# Side-chain replacements in an antibody Fv against a prophage protein

The target is a prophage protein, or possibly one domain of it. Its binding site combines loops rich in acidic residues with hydrophobic side chains from neighboring strands and helices.

Target sequence: MSTIIELHVERNEEGYWTHPDYSALFGDREVISQEEFQAWERKHGLESTITLLENDGDDEIRKRYFEDGETDISEWSPSKPNGEGWFIASIHDTEEGPVCVWLREARSNGE

Starting Fv: VH: QVQLQESGPGLVKPSQTLSLTCSFSGFPVDLIFASTGWIRQPSGKGLEWLAYIFWFDPTRYNPSLKSRLTISKDTSKNQVSLKITSVTAADTAVYFCARHSPDEDDYWGQGTLVTVSS VL: DIQMTQSTSSLSASVGDRVTITCRASQRISNFLAWYQQKPGKAVKLLIYYTNKLQSGVPSRFSGSGSGTDYTLTISSLQQEDFATYFCQQRRRGPRTFGQGTKLEIK

In silico complex, binder last:
Amino acid sequence: MSTIIELHVERNEEGYWTHPDYSALFGDREVISQEEFQAWERKHGLESTITLLENDGDDEIRKRYFEDGETDISEWSPSKPNGEGWFIASIHDTEEGPVCVWLREARSNGE
Amino acid sequence: QVQLQESGPGLVKPSQTLSLTCSFSGFPVDLIFASTGWIRQPSGKGLEWLAYIFWFDPTRYNPSLKSRLTISKDTSKNQVSLKITSVTAADTAVYFCARHSPDEDDYWGQGTLVTVSS
Amino acid sequence: DIQMTQSTSSLSASVGDRVTITCRASQRISNFLAWYQQKPGKAVKLLIYYTNKLQSGVPSRFSGSGSGTDYTLTISSLQQEDFATYFCQQRRRGPRTFGQGTKLEIK
């Protein structure tokens, strides 16, 4: 069966990028239910977490984005979550500002 | 079809707590990258956002009212609720719930009038 | 939060007039700007989104323009049914804040 794997992250000029398999989950939709997302994670043996620019990055990057309205986040290096095996699924805009979505292989009970 | 419907008490006495509920049909309240918010409009006045709740982070509140507001989500009932404590006549308004998403379309309820009167 | 300002609270105009309503954001909003119409006792009605895209069913006499922080709604030939209050809303990010409204009154 297909497995979602880490790809080389190639951010555009403004610093955004989305993994093709993550993008395919949404298709033409802009939102999905938590249940559908969790089912997709279980199907592929994955777990996820996020890093928000609002809580990450340099003060200058946050000020440019949140106070000046600039969309260029290419200088933001999203902080990797604690633990091993995290890879990027997406760097994109949300209602809370830019988010980095991280995926990794889900751990069985006791990890 | 996505529908939102507000439910509230209609009339509340000053100093009491106003409780409002927004019920979703056709969509779960727990959508990835979506948020649900409360907006009010006093008669003849503008629209004022009150609070909203995101799928991943709990809440944001209008700073001018923050100490009196509580927004919560109940996924089992598919509802979002708002409480406003210590109400006064200034809280008389039509209250709307709305679902916001990254796309250009918002979904709004039809609004529920709440009057604060002795 | 992104503040939205409509500097004109009311306008008087006659049927057939060209009317322009302005809206200013406290920071750049990348064209994520919507216009709503509201008549007394009614819910708001979306007219325009993303600065210049008409919502389905909205007459072509309505148009929008702008960029950066400055945006406008134009009604090219005012009709009787267009007397209402008009609000701008930024959709760049939450909370989606509104201007205070511009009331369009018959002269």

Binder residues carry HC (heavy chain) or LC (light chain), and unprefixed residues belong to the target. Numbering is sequential along each chain and follows no antibody scheme. All structures and effects on binding are computed, not measured. Each variant is compared with the parent sequence, the best design up to that point.

## HC phenylalanine 54 to methionine and LC glycine 94 to serine

With these two replacements, predicted binding is weaker. In the parent sequence, HC Phe54 in CDR-H2 rests against Glu95 and Glu96, while the backbone of LC Gly94 in CDR-L3 hydrogen-bonds to Glu95. The variant cannot be placed reliably on the target, and neither replacement can be blamed alone. Both are dropped.

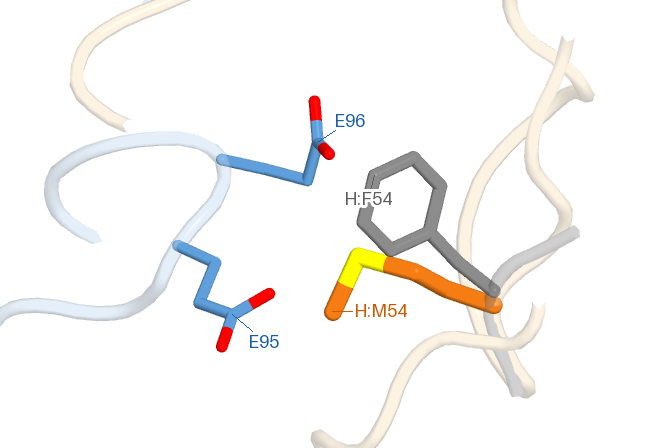
HC phenylalanine 54 (old side chain, gray) to methionine (new, orange), with target Glu95 and Glu96 in blue. Only one of the repeated predictions is pictured each time, with dashes for its possible hydrogen bonds; only those that persist from model to model count as bonds in the text.

## LC arginine 28 to histidine and LC arginine 96 to histidine

Changing both arginines to histidine lowers predicted affinity, so the parent sequence stands. LC Arg28 in CDR-L1 forms a salt bridge with Glu70, as LC Arg96 in CDR-L3 does with Glu95. Histidine, shorter and mostly neutral, probably serves these carboxylates less well, although the variant's pose is too uncertain to tell.

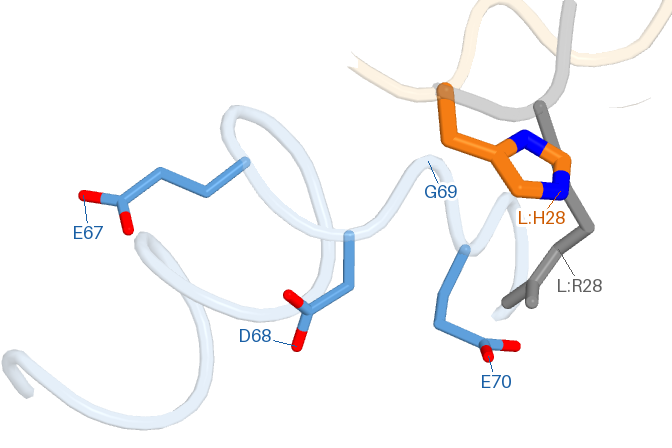
LC arginine 28 to histidine, with target Glu67, Asp68, Gly69 and Glu70.

## LC glycine 94 to lysine

The LC Lys94 variant is predicted to bind more weakly and is set aside. The glycine backbone hydrogen-bonds to Glu95, whereas the lysine variant yields no dependable pose. Adding a positive charge beside an acidic loop is evidently not sufficient.

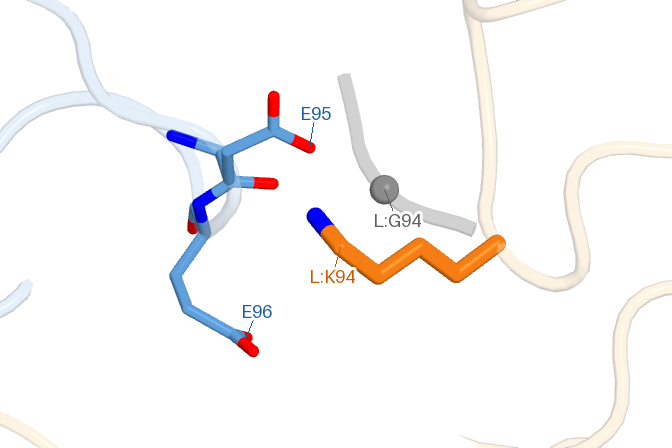
LC glycine 94 to lysine, overlaid on the parent sequence's pose beside target Glu95 and Glu96.

## HC proline 102 to leucine

Leucine at this CDR-H3 position raises predicted affinity. The proline only grazes Glu30 and Val31, but leucine packs against Asp93 and Thr94 and makes a backbone hydrogen bond to Glu30. Hydrogen bonds also appear from HC Ser35 to Glu95 and from HC Ser101 to Glu30, while LC Gly94 loses part of its bonding to Glu95.

Proline restricts the backbone and lacks an amide hydrogen, so replacing it plausibly lets the loop settle closer. This variant becomes the parent sequence.

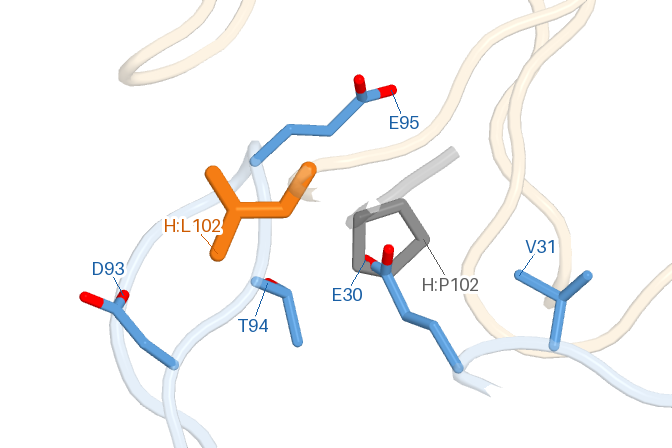
HC proline 102 to leucine, with target Glu30, Val31, Asp93, Thr94 and Glu95.

## LC arginine 28 to asparagine

Predicted affinity is about the same with asparagine, which is not carried forward. In the current parent sequence, LC Arg28 only skims Asp68, Gly69 and Glu70, and asparagine lies against Gly69. A charge here appears dispensable.

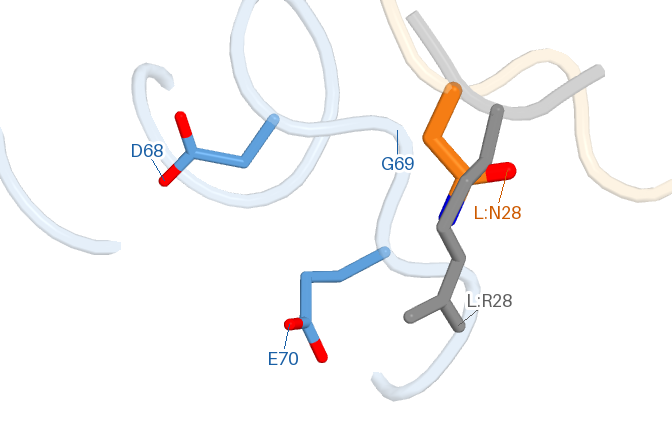
LC arginine 28 to asparagine, with target Asp68, Gly69 and Glu70.

## LC glutamine 27 to arginine

This CDR-L1 replacement leaves predicted binding essentially unchanged. Glutamine hydrogen-bonds to the Phe66 backbone and leans on Glu67, while arginine scarcely reaches either. Elsewhere, LC Arg93 gains a salt bridge with Glu54 and HC Tyr52 loses its packing against Glu96. Gains and losses may cancel, and the glutamine stays.

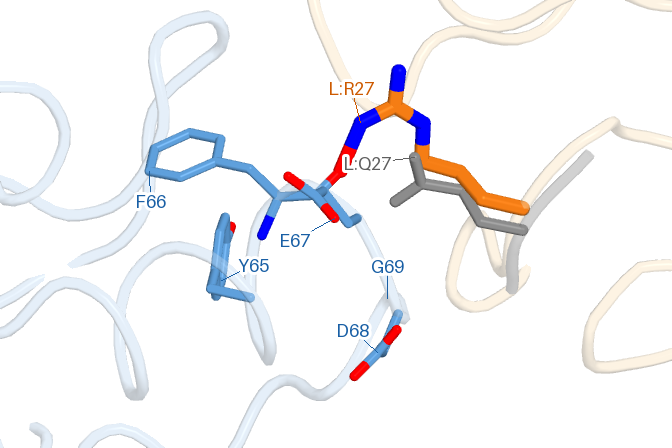
LC glutamine 27 to arginine, with target residues Tyr65 through Gly69.

## HC serine 101 to asparagine

Asparagine here is predicted to destabilize the complex. The CDR-H3 serine hydrogen-bonds to Glu30, and asparagine gives up that bond for contact with Val31. The small hydroxyl seems better placed to meet the carboxylate than the longer amide, and serine is retained.

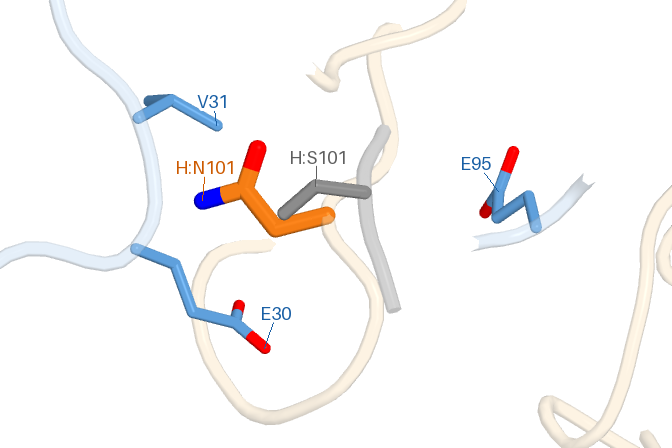
HC serine 101 to asparagine, with target Glu30, Val31 and Glu95.

## LC arginine 93 to tyrosine

The LC Tyr93 variant is predicted to bind about as tightly as the parent sequence and is not adopted. The CDR-L3 arginine packs against Phe66 and hydrogen-bonds to its backbone, whereas tyrosine makes no lasting contact. The contacts do not explain why this loss is tolerated.

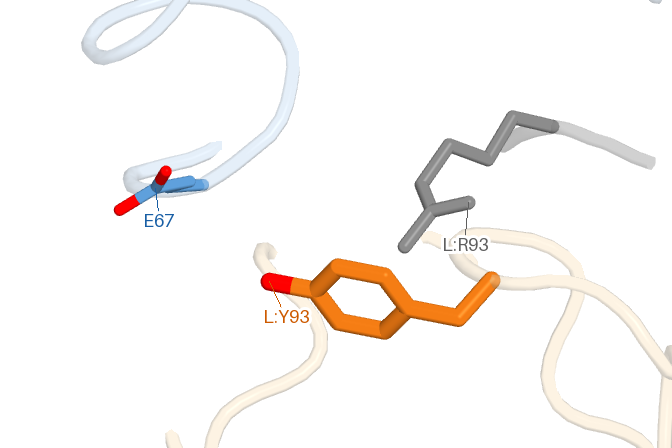
LC arginine 93 to tyrosine near target Glu67, with the earlier binder overlaid on the variant's pose.

## HC histidine 100 to lysine and LC glutamine 27 to lysine

Predicted affinity is far lower with these two lysines, and neither is kept. In the parent sequence, HC His100 in CDR-H3 lightly touches Glu95, and LC Gln27 engages the Phe66 backbone and Glu67. No trustworthy pose emerges for the variant, and the pair alone cannot show which replacement is responsible.

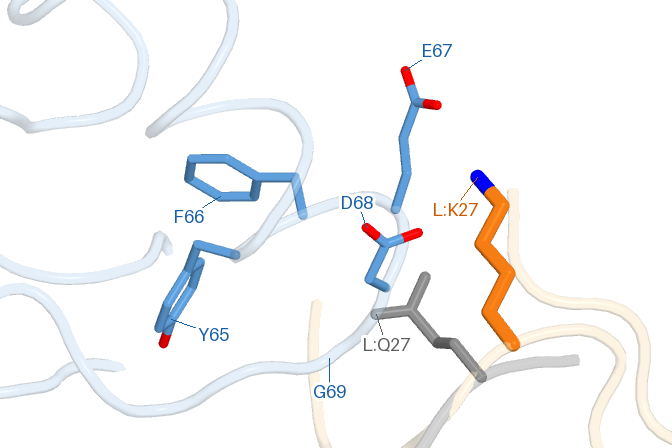
LC glutamine 27 to lysine, overlaid on the parent sequence's pose beside target residues Tyr65 through Gly69.

## HC phenylalanine 56 to isoleucine and LC glycine 94 to asparagine

Together, these replacements make predicted binding much stronger. HC Phe56 in CDR-H2 covers the strand residues Ile50 and Leu52, while the smaller isoleucine only brushes Ile50. LC Asn94 preserves the backbone-to-backbone hydrogen bond with Glu95 and adds packing against it.

Elsewhere, HC Phe54 gains contact with Thr94, HC Trp55 hydrogen-bonds to Gln34 and HC His100 to Glu95, though LC Arg92 loses its packing against Tyr65. The benefit may come from this wider resettling, and neither replacement can take sole credit. Both join HC Leu102 in the parent sequence.

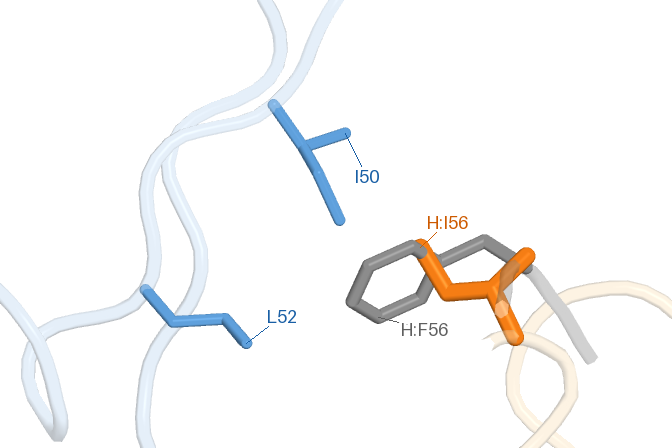
HC phenylalanine 56 to isoleucine, with target Ile50 and Leu52.

## LC arginine 28 to lysine

Lysine makes no appreciable difference to predicted affinity. Both side chains lie against Gly69 and form a salt bridge with Glu70, as suits a conservative exchange of flexible cations. The parent sequence keeps its arginine.

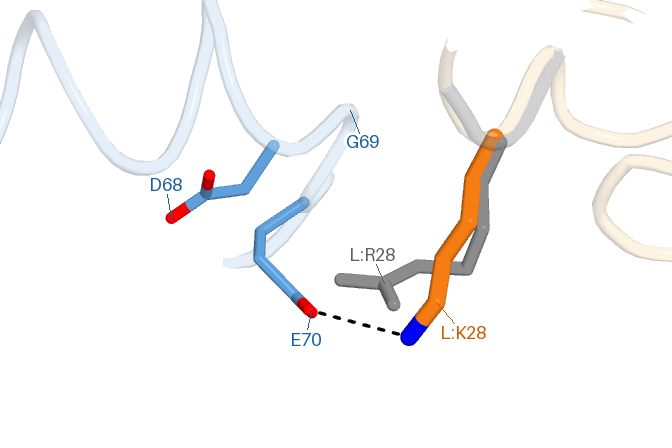
LC arginine 28 to lysine, with target Asp68, Gly69 and Glu70.

## HC arginine 99 to serine

The HC Ser99 variant is predicted to bind far more weakly and is discarded. The arginine, at the base of CDR-H3, has only marginal contact with Val31, and serine has no persistent contact. However, HC Trp55 loses its hydrogen bond to Gln34, HC His100 its packing against Glu95, and HC Glu104 its backbone hydrogen bond to Glu30. The arginine probably helps hold other residues in position.

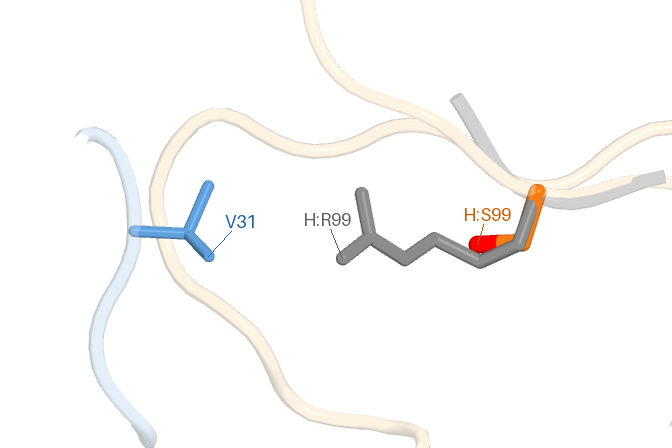
HC arginine 99 to serine, with target Val31.

## HC histidine 100 to lysine

On its own, this replacement is predicted to destabilize the complex severely, so histidine remains. HC His100 now packs against Glu95 and hydrogen-bonds to it, while the lysine variant has no reliable placement. The ring's shape and bonding geometry may matter more than charge. This replacement could also account for the earlier double-lysine result.

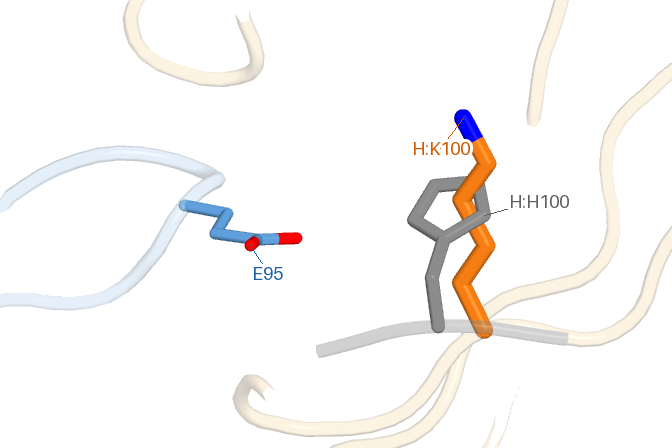
HC histidine 100 to lysine, with target Glu95.

## HC leucine 102 to histidine

Predicted affinity is lower with histidine, and leucine is kept. Both make the backbone hydrogen bond to Glu30 and pack against Asp93 and Thr94, and histidine also reaches Glu95. The contacts therefore do not explain the result, though partly burying a polar ring may carry a cost.

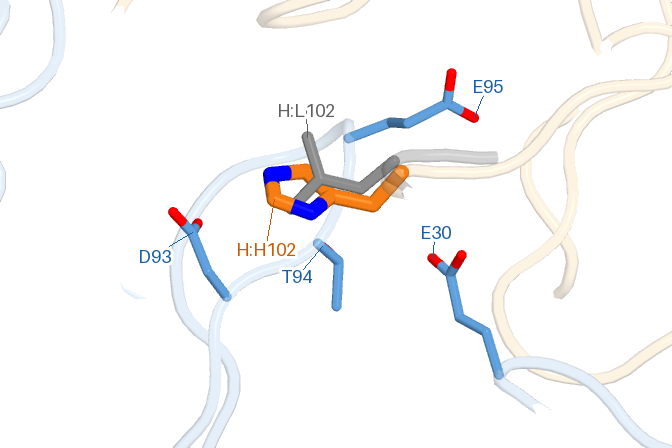
HC leucine 102 to histidine, with target Glu30, Asp93, Thr94 and Glu95.

## LC arginine 93 to serine

Serine at this position weakens predicted binding and is not retained. Arginine rests on Phe66, whereas serine makes only glancing contact with Glu95. The heavy chain's contacts shift too: packing is gained at Val31 and Ile50, but HC Phe33 loses Val99, HC Phe54 loses Thr94, and HC Trp55 loses its bond to Gln34. Since tyrosine is tolerated in an earlier parent sequence, size may matter more here than charge.

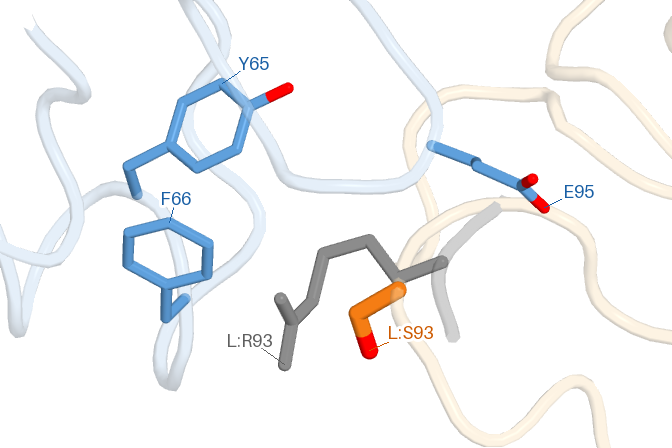
LC arginine 93 to serine, with target Tyr65, Phe66 and Glu95.

## HC phenylalanine 33 to asparagine

With asparagine at this CDR-H1 position, the Fv is predicted to bind much more tightly. Phenylalanine packs among Phe26, His92, Thr94 and Val99. Asparagine instead lies against Glu30 and hydrogen-bonds to its backbone and to His92. HC Leu31, HC Ile32 and HC Trp55 gain packing against Val31, Phe26 and Ile50, respectively, although HC Trp55 loses its bond to Gln34.

The compact amide probably satisfies polar groups that a phenyl ring cannot, while letting its hydrophobic neighbors approach. This variant becomes the parent sequence.

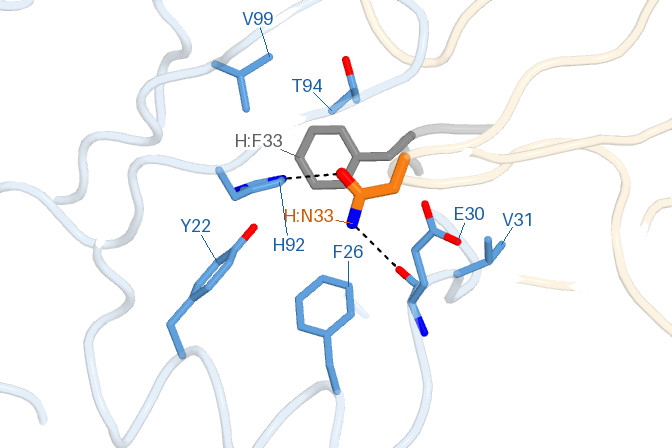
HC phenylalanine 33 to asparagine, with target residues including Phe26, Glu30, His92, Thr94 and Val99.

## HC asparagine 33 to arginine

Predicted binding is weaker with arginine, so asparagine stays. Arginine still hydrogen-bonds to His92 and packs against Phe26, Glu30 and His92, but the bond to the Glu30 backbone disappears. LC Arg93 also loses a hydrogen bond to the Tyr65 backbone. The short amide seems better sized to bridge Glu30 and His92.

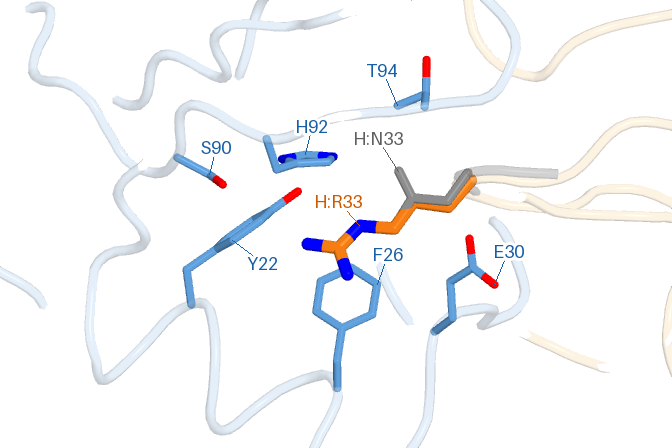
HC asparagine 33 to arginine, with target residues including Phe26, Glu30, His92 and Thr94.

## The resulting design

The best design combines HC phenylalanine 33 to asparagine, HC phenylalanine 56 to isoleucine, HC proline 102 to leucine and LC glycine 94 to asparagine. Its predicted affinity is far higher than that of the starting Fv, and its interface is modelled with confidence.

Final Fv: VH: QVQLQESGPGLVKPSQTLSLTCSFSGFPVDLINASTGWIRQPSGKGLEWLAYIFWIDPTRYNPSLKSRLTISKDTSKNQVSLKITSVTAADTAVYFCARHSLDEDDYWGQGTLVTVSS VL: DIQMTQSTSSLSASVGDRVTITCRASQRISNFLAWYQQKPGKAVKLLIYYTNKLQSGVPSRFSGSGSGTDYTLTISSLQQEDFATYFCQQRRRNPRTFGQGTKLEIK

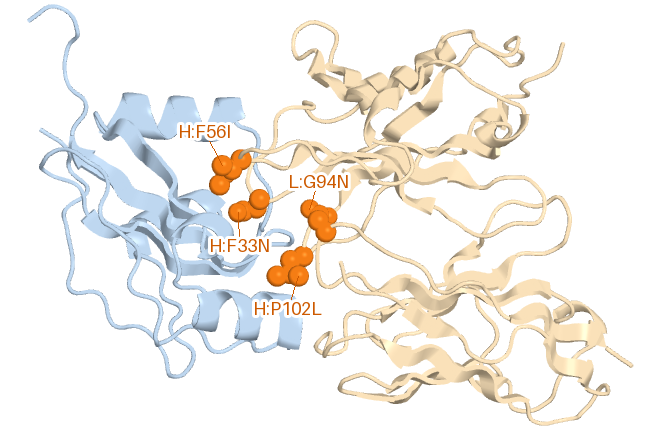
The whole final complex, with the target pale blue, the binder pale orange and side chains that differ from the start as orange spheres.

## What this target wants from a binder

The predictions favor well-placed hydrogen bonds around target Glu30, His92 and Glu95. These call for a short amide at HC Asn33, an imidazole at HC His100 and a small hydroxyl at HC Ser101. Beside them, aliphatic HC Leu102 is preferred to proline or histidine, and HC Arg99 appears to provide indirect support.

Hydrophobic residues surround this polar center. In the final model, HC Ile32 meets Phe26, target Ile32 and Phe37, while HC Trp55 and HC Ile56 cover Ile50, Leu52 and Val99. HC Ile56 is favored together with LC Asn94, which engages Glu95 and Glu96. Salt bridges join HC Arg60 to Glu54, LC Arg92 to Asp93 and LC Arg96 to Glu95, though none is tested alone. LC positions 27 and 28 tolerate some change, and LC position 93 seems to prefer a large side chain.

Despite the site's acidity, no added lysine or arginine improves predicted binding. The predictions argue against lysine at HC position 100 or LC position 94, against phenylalanine or arginine at HC position 33, and against shortening a residue such as HC Arg99 merely because it makes little direct contact.